Interviewer: The target is a RimM N-terminal domain-containing protein from a Gemmatimonadota bacterium, with this sequence: MAREGRDADRYGALAPQEGRRTRQINASARDARRVVGRLRKPHGQHGEVAVFPLVEKPGTVFVPKARLYVLDEDRKVVAGPLVIARRRSYHREWLLGFEGVTSREAVEAWRDQLVAVDE

The starting binder is a nanobody: EVQLVESGGGLVQPGGSLTLSCAASGSTSSINIMAWYRQAPGKKRELVAGILIDGFPFYMDSVKGRFTISRDNAKNSVYLQMNSLRAEDTAVYYCAARSRRRRGRFGYWGQGTLVTVSS

In silico complex, binder last:
């Protein structure tokens, strides 16, 4: 059971009209990705990003070779797949590095954006 | 303000190739991602490929291995080389750019260029 609309509070521009939500807007195949975190800000100079997890077991999601998609506030994909090359837990966040992504300038574009995985 | 002008669309047979070009003009110094989106009849606009300010490219799975994105920073231009074209690649292709000051959305869009893959 997933409540994906709940994670869009601040970005609730994607919330459906109230009258249409009761008609079970069913996700068709390939339309839904599961939000797993928020790219808070760049970390360091080598393309790592501090990611706040939005799932209960982030260590099972933020693993090497996992493919993440960056979403805008309307839940549309604006970048990806980004393939995790390096990861480490740090306090309440995760520091992720991605294959081929090596500069702070490159990752600045994703500040404060959601990331998702394919189901 | 940024203006994006696409060119290079046309009619091509399955298996054929096309190169799309996108020239950016205006206040381009704030742009941190350029990308190609496409919209087929009756479908939502979808990301195809993009390129970060440092030259790192990314591709959706449907085009990876067949399409190559590149950029020429001196000309503020981005190119999409499309090889091994299939009927499902038929769409209007849009160049898009993101400013670093916008949260996640592509704020600048070209007019679109039509690619038709048909016998």
């Amino acid at each position: 059971m997933a409540r994906e609309g709940r994670d869009a509070d601040r970005y609730g521009a994607l919330a459906p009209q109230e009258g249409r939500r009761t008609r079970q807007i069913n996700a068709s195949a390939r339309d839904a990705r599961r939000v797993v975190g928020r790219l808070r800000k760049p970390h360091g100079q080598h393309g790592e990003v501090a990611v706040f997890p939005l799932v209960e077991k982030p260590g099972t999601v933020f693993v090497p070779k996992a493919r993440l998609y960056v979403l805008d506030e309307d839940r549309k994909v604006v970048a990806g797949p980004l393939v995790i090359a390096r990861r480490r837990s740090y306090h309440r966040e995760w520091l992720l590095g991605f294959e081929g992504v090596t500069s702070r300038e490159a990752v600045e574009a994703w500040r404060d954006q959601l990331v998702a995985v394919d189901e | 303000e940024v203006q994006l002008v696409e060119s290079g669309g046309g009619l091509v047979q399955p298996g054929g190739s096309l190169t799309l070009s996108c020239a950016a003009s205006g206040s381009t110094s704030s742009i941190n991602i350029m990308a190609w989106y496409r919209q087929a009849p009756g479908k939502k606009r979808e990301l195809v490929a993009g390129i970060l300010i440092d030259g790192f490219p990314f591709y959706m799975d449907s085009v990876k291995g067949r399409f190559t994105i590149s950029r020429d920073n001196a000309k503020n231009s981005v190119y999409l080389q499309m090889n091994s074209l299939r009927a499902e690649d038929t769409a209007v292709y849009y160049c898009a750019a993101r400013s670093r000051r916008r949260r996640g959305r592509f704020g600048y869009w070209g007019q679109g260029t039509l690619v038709t893959v048909s016998s």

Where does it sit?

Designer: On a patch spanning target loop residues V77 to P81, the stretch from E99 to Q113, and an acidic edge around E73. All structures and binding outcomes here are computed, not measured. Numbering is sequential along each chain rather than by an antibody scheme.

Interviewer: Each variant is compared with the best design so far, the parent sequence. How would the binder swap F56->E change the interaction?

Designer: It would greatly weaken predicted binding. In CDR2, F56 lies against target G100 and V101, and the variant has no reliable pose. Burying a charge there is probably costly.

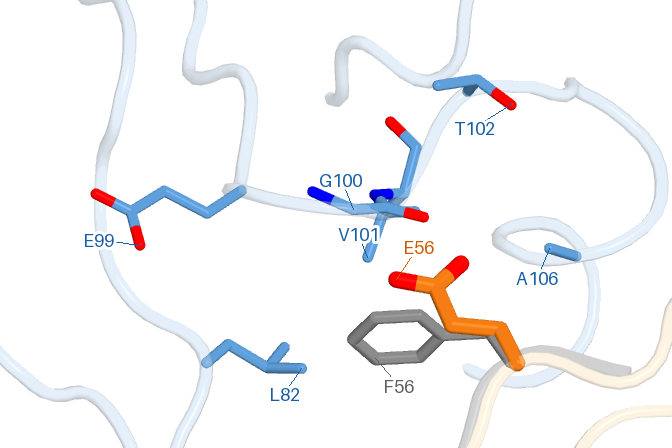
F56->E is overlaid on the parent pose near target G100 and V101, with the old side chain gray, the new one orange and target residues blue. In every panel, a dashed line is a polar contact in that particular model; the text counts only contacts that most of the models share.

Interviewer: Is the R98->F variant a stronger binder than the parent sequence?

Designer: No, it is predicted to be far weaker. R98 in CDR3 hydrogen-bonds to the target's A109 backbone and Q113. Phenylalanine can make neither bond, which may be why no convincing complex emerges.

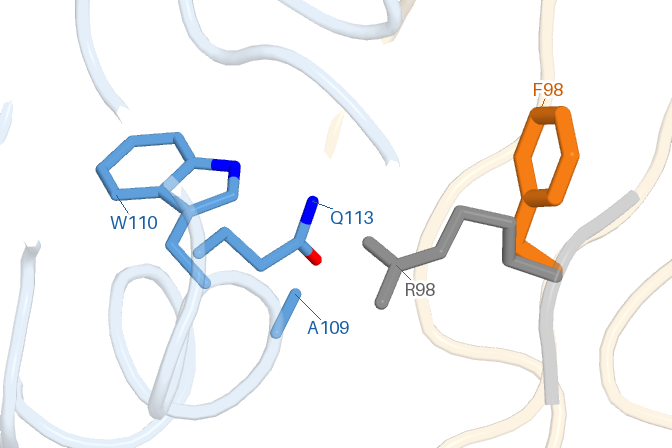
R98->F is overlaid on the parent pose beside target A109, W110 and Q113.

Interviewer: Which way does binding move with N32->G, D54->E and R105->Q together?

Designer: Sharply downward, in the prediction. In the parent, binder N32 touches target A109, binder D54 hydrogen-bonds to target S103, and binder R105 forms salt bridges with target E73 and D74. The variant's placement is uncertain, and no single swap can be blamed.

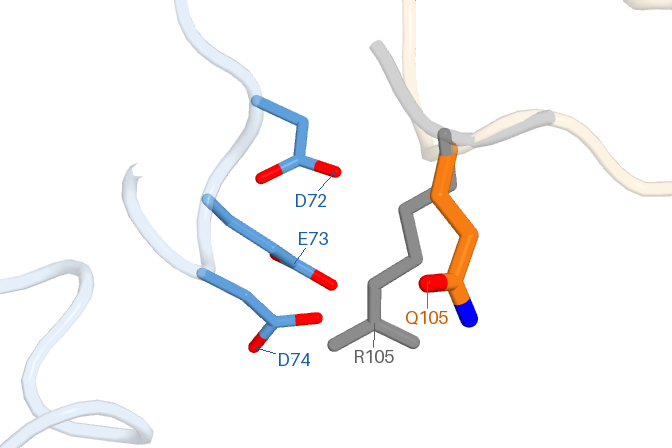
R105->Q is overlaid on the parent pose beside target D72, E73 and D74.

Interviewer: What would R98->I do to the interaction?

Designer: It would be expected to weaken it severely, leaving no dependable pose. Isoleucine is short and branched, with no side-chain donor for target A109 or Q113.

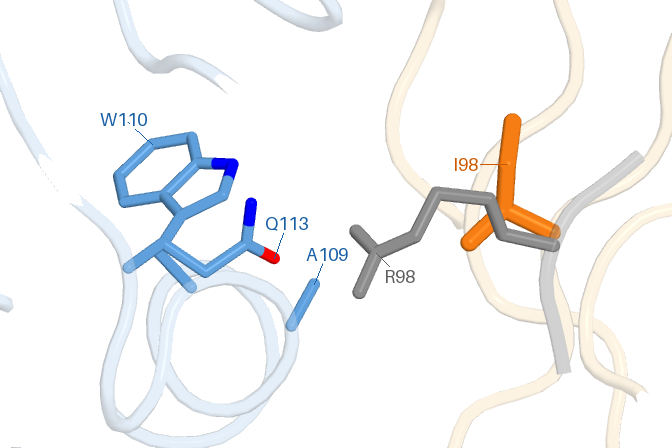
R98->I is placed on the parent pose near target A109, W110 and Q113.

Interviewer: Does F56->M give a stronger binder?

Designer: No, a far weaker one by prediction, with no settled pose. Methionine is nonpolar, so hydrophobicity alone seems insufficient against target G100 and V101.

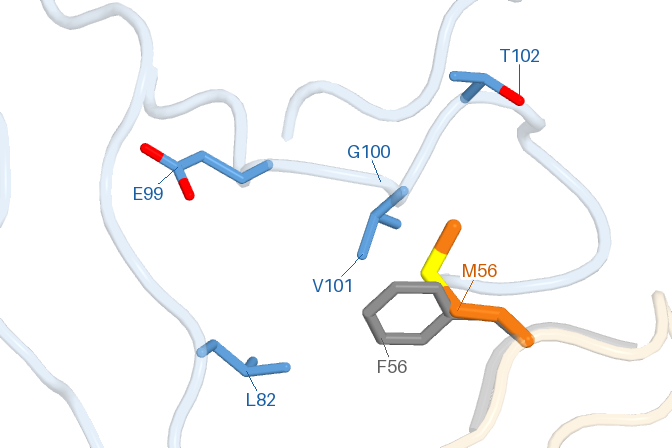
F56->M is placed on the parent pose near target L82, G100 and V101.

Interviewer: In which direction does I53->H take binding?

Designer: Steeply downward, as modelled. I53 in CDR2 rests against target E105. A more polar, differently shaped ring may fit poorly, though the variant cannot be placed well enough to tell.

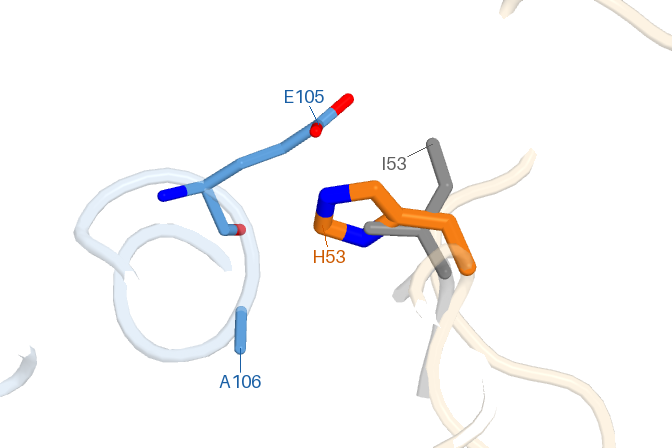
I53->H is overlaid on the parent pose beside target E105 and A106.

Interviewer: How would I53->V, D54->E and Y59->K together change things?

Designer: They would greatly weaken predicted binding. These CDR2 swaps shorten the side chain against target E105, lengthen the one bonded to target S103, and put a charge where tyrosine grazes target G80 and P81. No trustworthy pose results, and their effects cannot be separated.

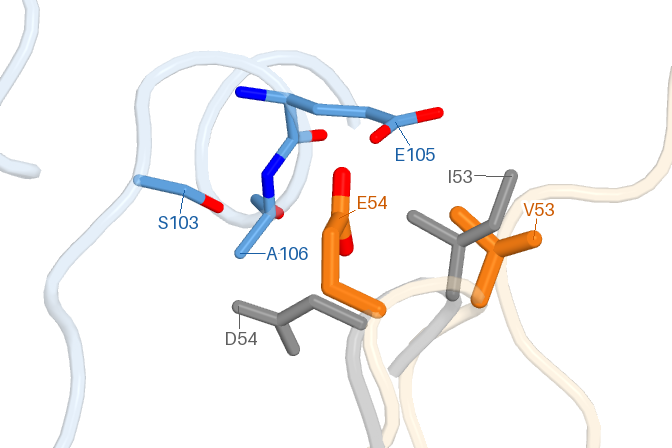
D54->E and I53->V are overlaid on the parent pose near target S103, E105 and A106.

Interviewer: Is the R98->H variant stronger?

Designer: No, it is computed to be far weaker, with an unresolved pose. Histidine can form hydrogen bonds, but may lack the reach to engage target A109 and Q113.

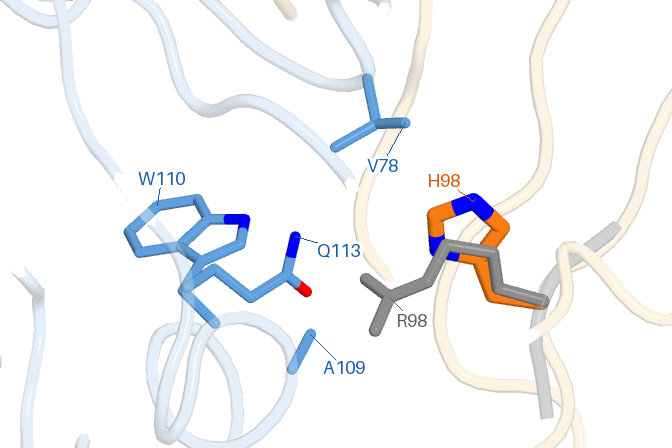
R98->H is placed on the parent pose near target V78, A109 and Q113.

Interviewer: Which way does binding go with F106->Y?

Designer: Upward: predicted binding improves, and this becomes the parent sequence. The CDR3 ring still lies against target V78, and tyrosine adds a hydrogen bond to that residue's backbone. The new hydroxyl plausibly explains the gain, although the pose also shifts.

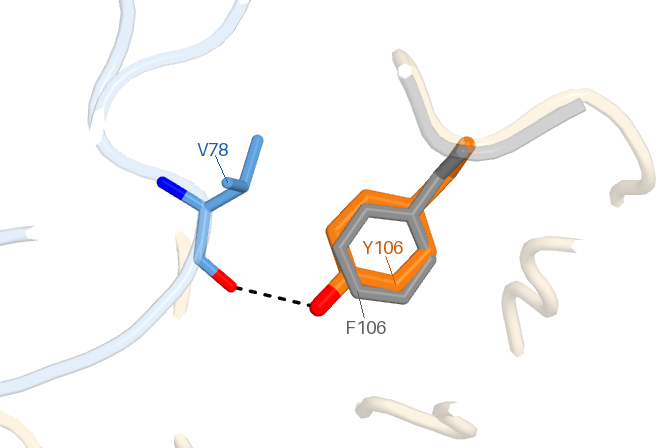
F106->Y is shown beside target V78.

Interviewer: How would R98->K affect the interaction?

Designer: It would strengthen it in the prediction, so the swap is carried forward. In the current parent, R98 bonds to the target's A109 backbone but no longer to Q113. Lysine keeps the former bond, restores the latter and touches target V78. Unlike phenylalanine, isoleucine or histidine, it retains a long, positively charged donor, and its smaller tip may fit better than arginine's.

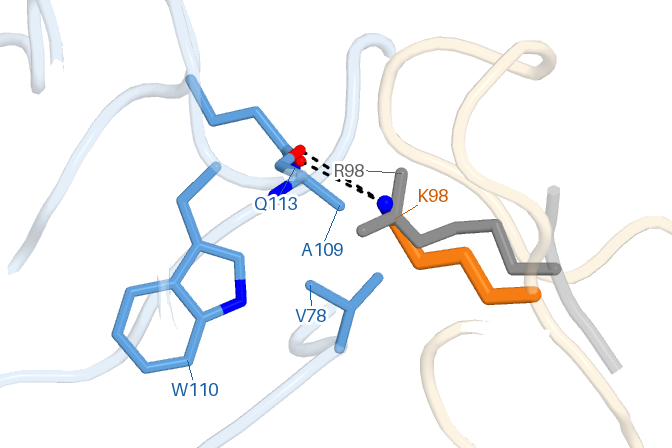
R98->K is shown among target V78, A109, W110 and Q113.

Interviewer: Does F58->I bind more strongly than this parent?

Designer: No, its predicted binding is far weaker. F58 in CDR2 covers target A79 and G80, whereas isoleucine reaches only G80. The pose moves, and binder L47 loses target V77. A flat ring probably suits these small residues better than a branched chain.

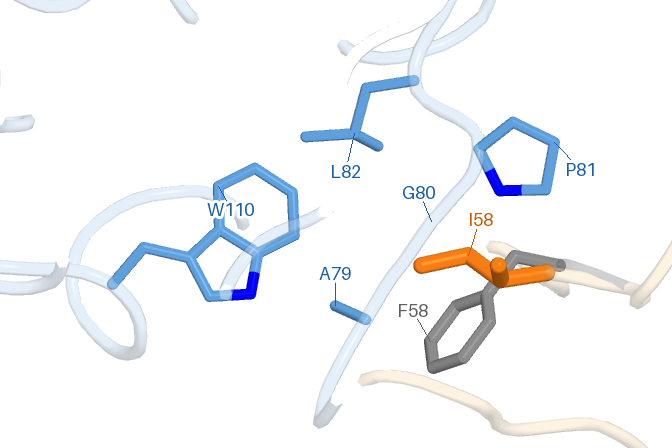
F58->I is shown near target A79, G80 and P81, with the parent binder laid onto the new pose.

Interviewer: What is the direction for N32->R, R102->D and R105->G together?

Designer: Upward: modelled binding improves, and all three join the parent sequence. In CDR1, R32 extends beyond target A109 to touch E105 and form a salt bridge with E108, a sensible match for that acidic patch. In CDR3, D102 grazes target A109 and Q113, where arginine had no steady contact. G105 trades the salt bridges to target E73 and D74 for a hydrogen bond from its own backbone to E73.

Elsewhere, binder I33 gains target W110, binder L52 gains target V101, and binder D54 switches its hydrogen bond from target S103 to the T102 backbone. The credit belongs to the combination.

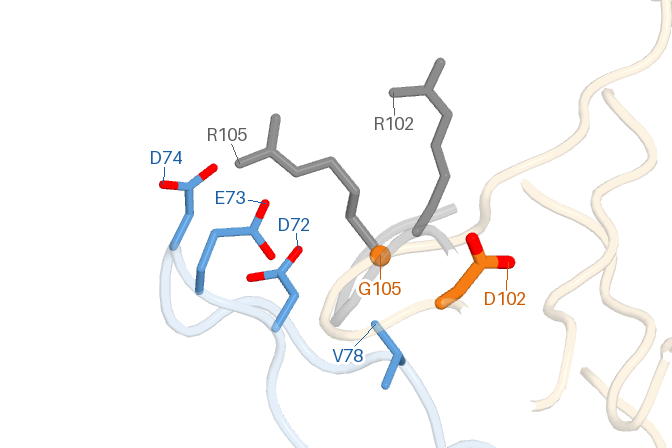
R105->G and R102->D are shown with target D72, E73, D74 and V78.

Interviewer: How would F58->N alter the interaction?

Designer: It would weaken predicted binding. Asparagine touches target G80 and hydrogen-bonds to its backbone, but gives up A79. Binder R32 also loses its salt bridge, and binder D54 its hydrogen bond. New contacts, including a bond from binder Y37 to the target's V77 backbone, apparently do not compensate.

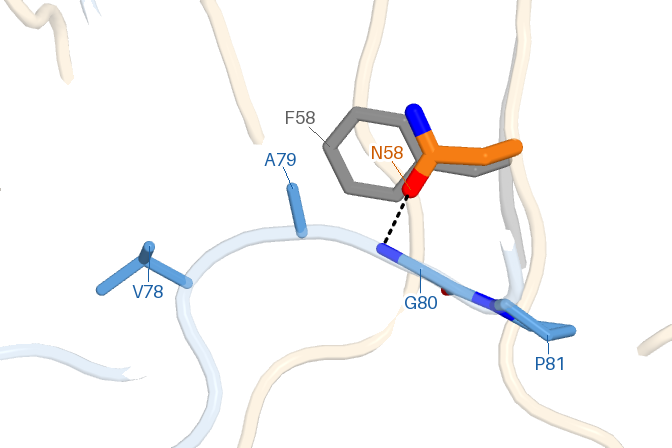
F58->N is shown beside target V78, A79, G80 and P81.

Interviewer: Is the R100->K variant a stronger binder?

Designer: No, it is predicted to be about equivalent, so the parent sequence stays. Either side chain at this CDR3 position only brushes target E108 and A109, and the charge is conserved.

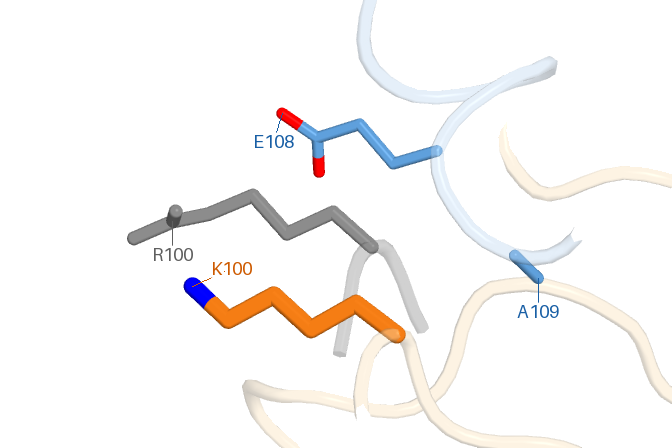
R100->K is shown near target E108 and A109.

Interviewer: Where does binding go with R32->N, F56->V and Y106->F?

Designer: Far downward, by prediction, with no credible pose. The reversions remove the groups that bond to target E108 and the V78 backbone, while valine replaces the ring against target G100 and V101. Any of these could contribute.

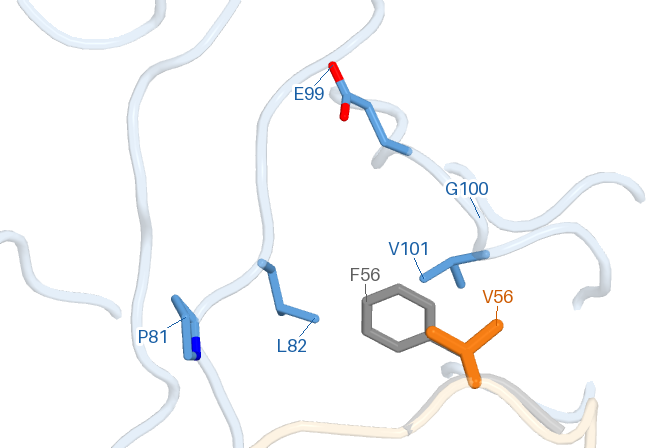
F56->V is overlaid on the parent pose near target L82, G100 and V101.

Interviewer: What would F56->P do?

Designer: It likely wouldn't change predicted binding, and the parent keeps F56. Proline preserves contact with target G100 and V101, although binder D54 and G105 lose their hydrogen bonds. Aromaticity therefore seems unnecessary here. A rigid ring may be what glutamate and methionine lack, but those swaps belong to an earlier parent.

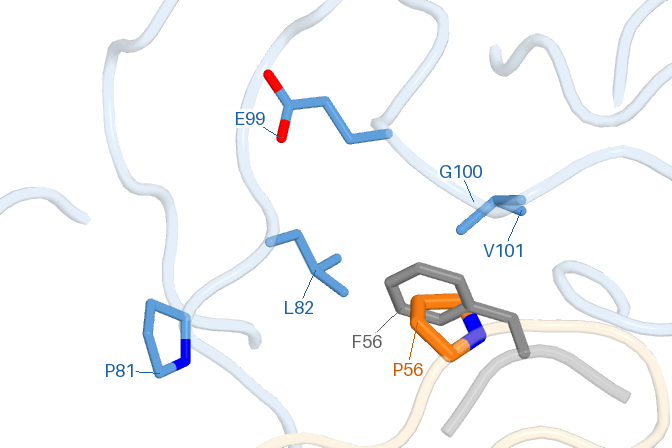
F56->P is shown near target P81, G100 and V101.

Interviewer: Do L52->I, D54->S and F56->L make a stronger binder?

Designer: No, a weaker one, as computed. Binder positions 52 and 56 both lose target V101. Serine merely grazes target G100, giving up aspartate's hold on target T102 and A106, and binder R32 loses its salt bridge. CDR2 seems to fit less closely, though no swap is isolated.

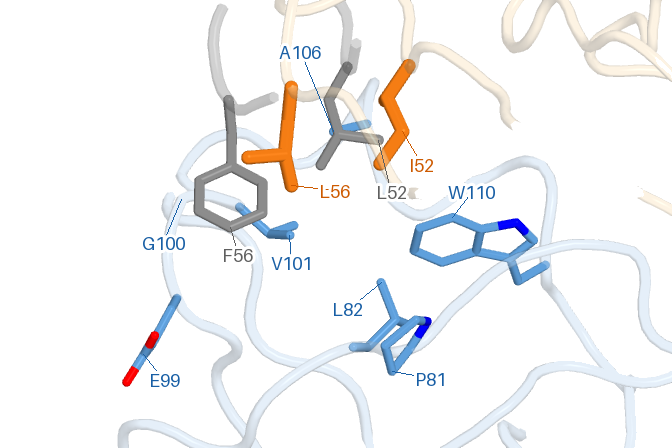
F56->L and L52->I are shown with target G100, V101, A106 and W110.

Interviewer: Which design is best overall?

Designer: The one carrying N32->R, R98->K, R102->D, R105->G and F106->Y. It has a confidently modelled interface and is predicted to bind far better than the start. Its sequence is: EVQLVESGGGLVQPGGSLTLSCAASGSTSSIRIMAWYRQAPGKKRELVAGILIDGFPFYMDSVKGRFTISRDNAKNSVYLQMNSLRAEDTAVYYCAAKSRRDRGGYGYWGQGTLVTVSS

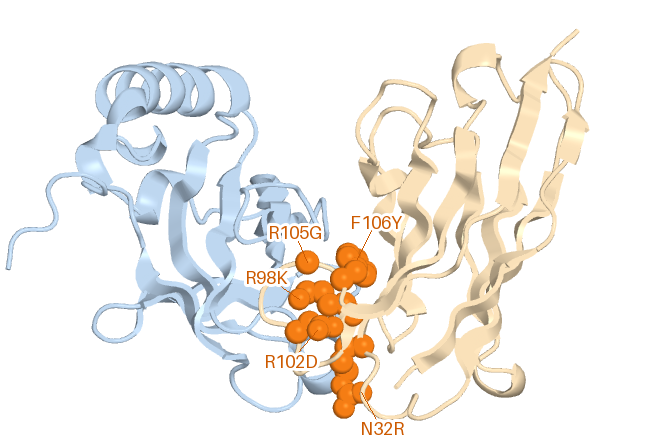
The final complex shows the target in pale blue, the binder in pale orange and the side chains that differ from the start as orange spheres.

Interviewer: So what does this target want from a binder?

Designer: The predictions favor close packing on its loops, backed by hydrogen bonds to its backbone. In CDR3, that means tyrosine at 106 for target V78, and a long, positively charged donor at 98, preferably lysine, for target A109 and Q113. In CDR2, they favor phenylalanine at 58 over target A79 and G80, phenylalanine or proline at 56 against target G100 and V101, and keeping binder L52, I53 and D54. Arginine at binder position 32, facing target E108, is favored in combination with binder D102 and G105.

They argue against nonpolar or short side chains at 98, isoleucine or asparagine at 58, glutamate or methionine at 56, and histidine at 53.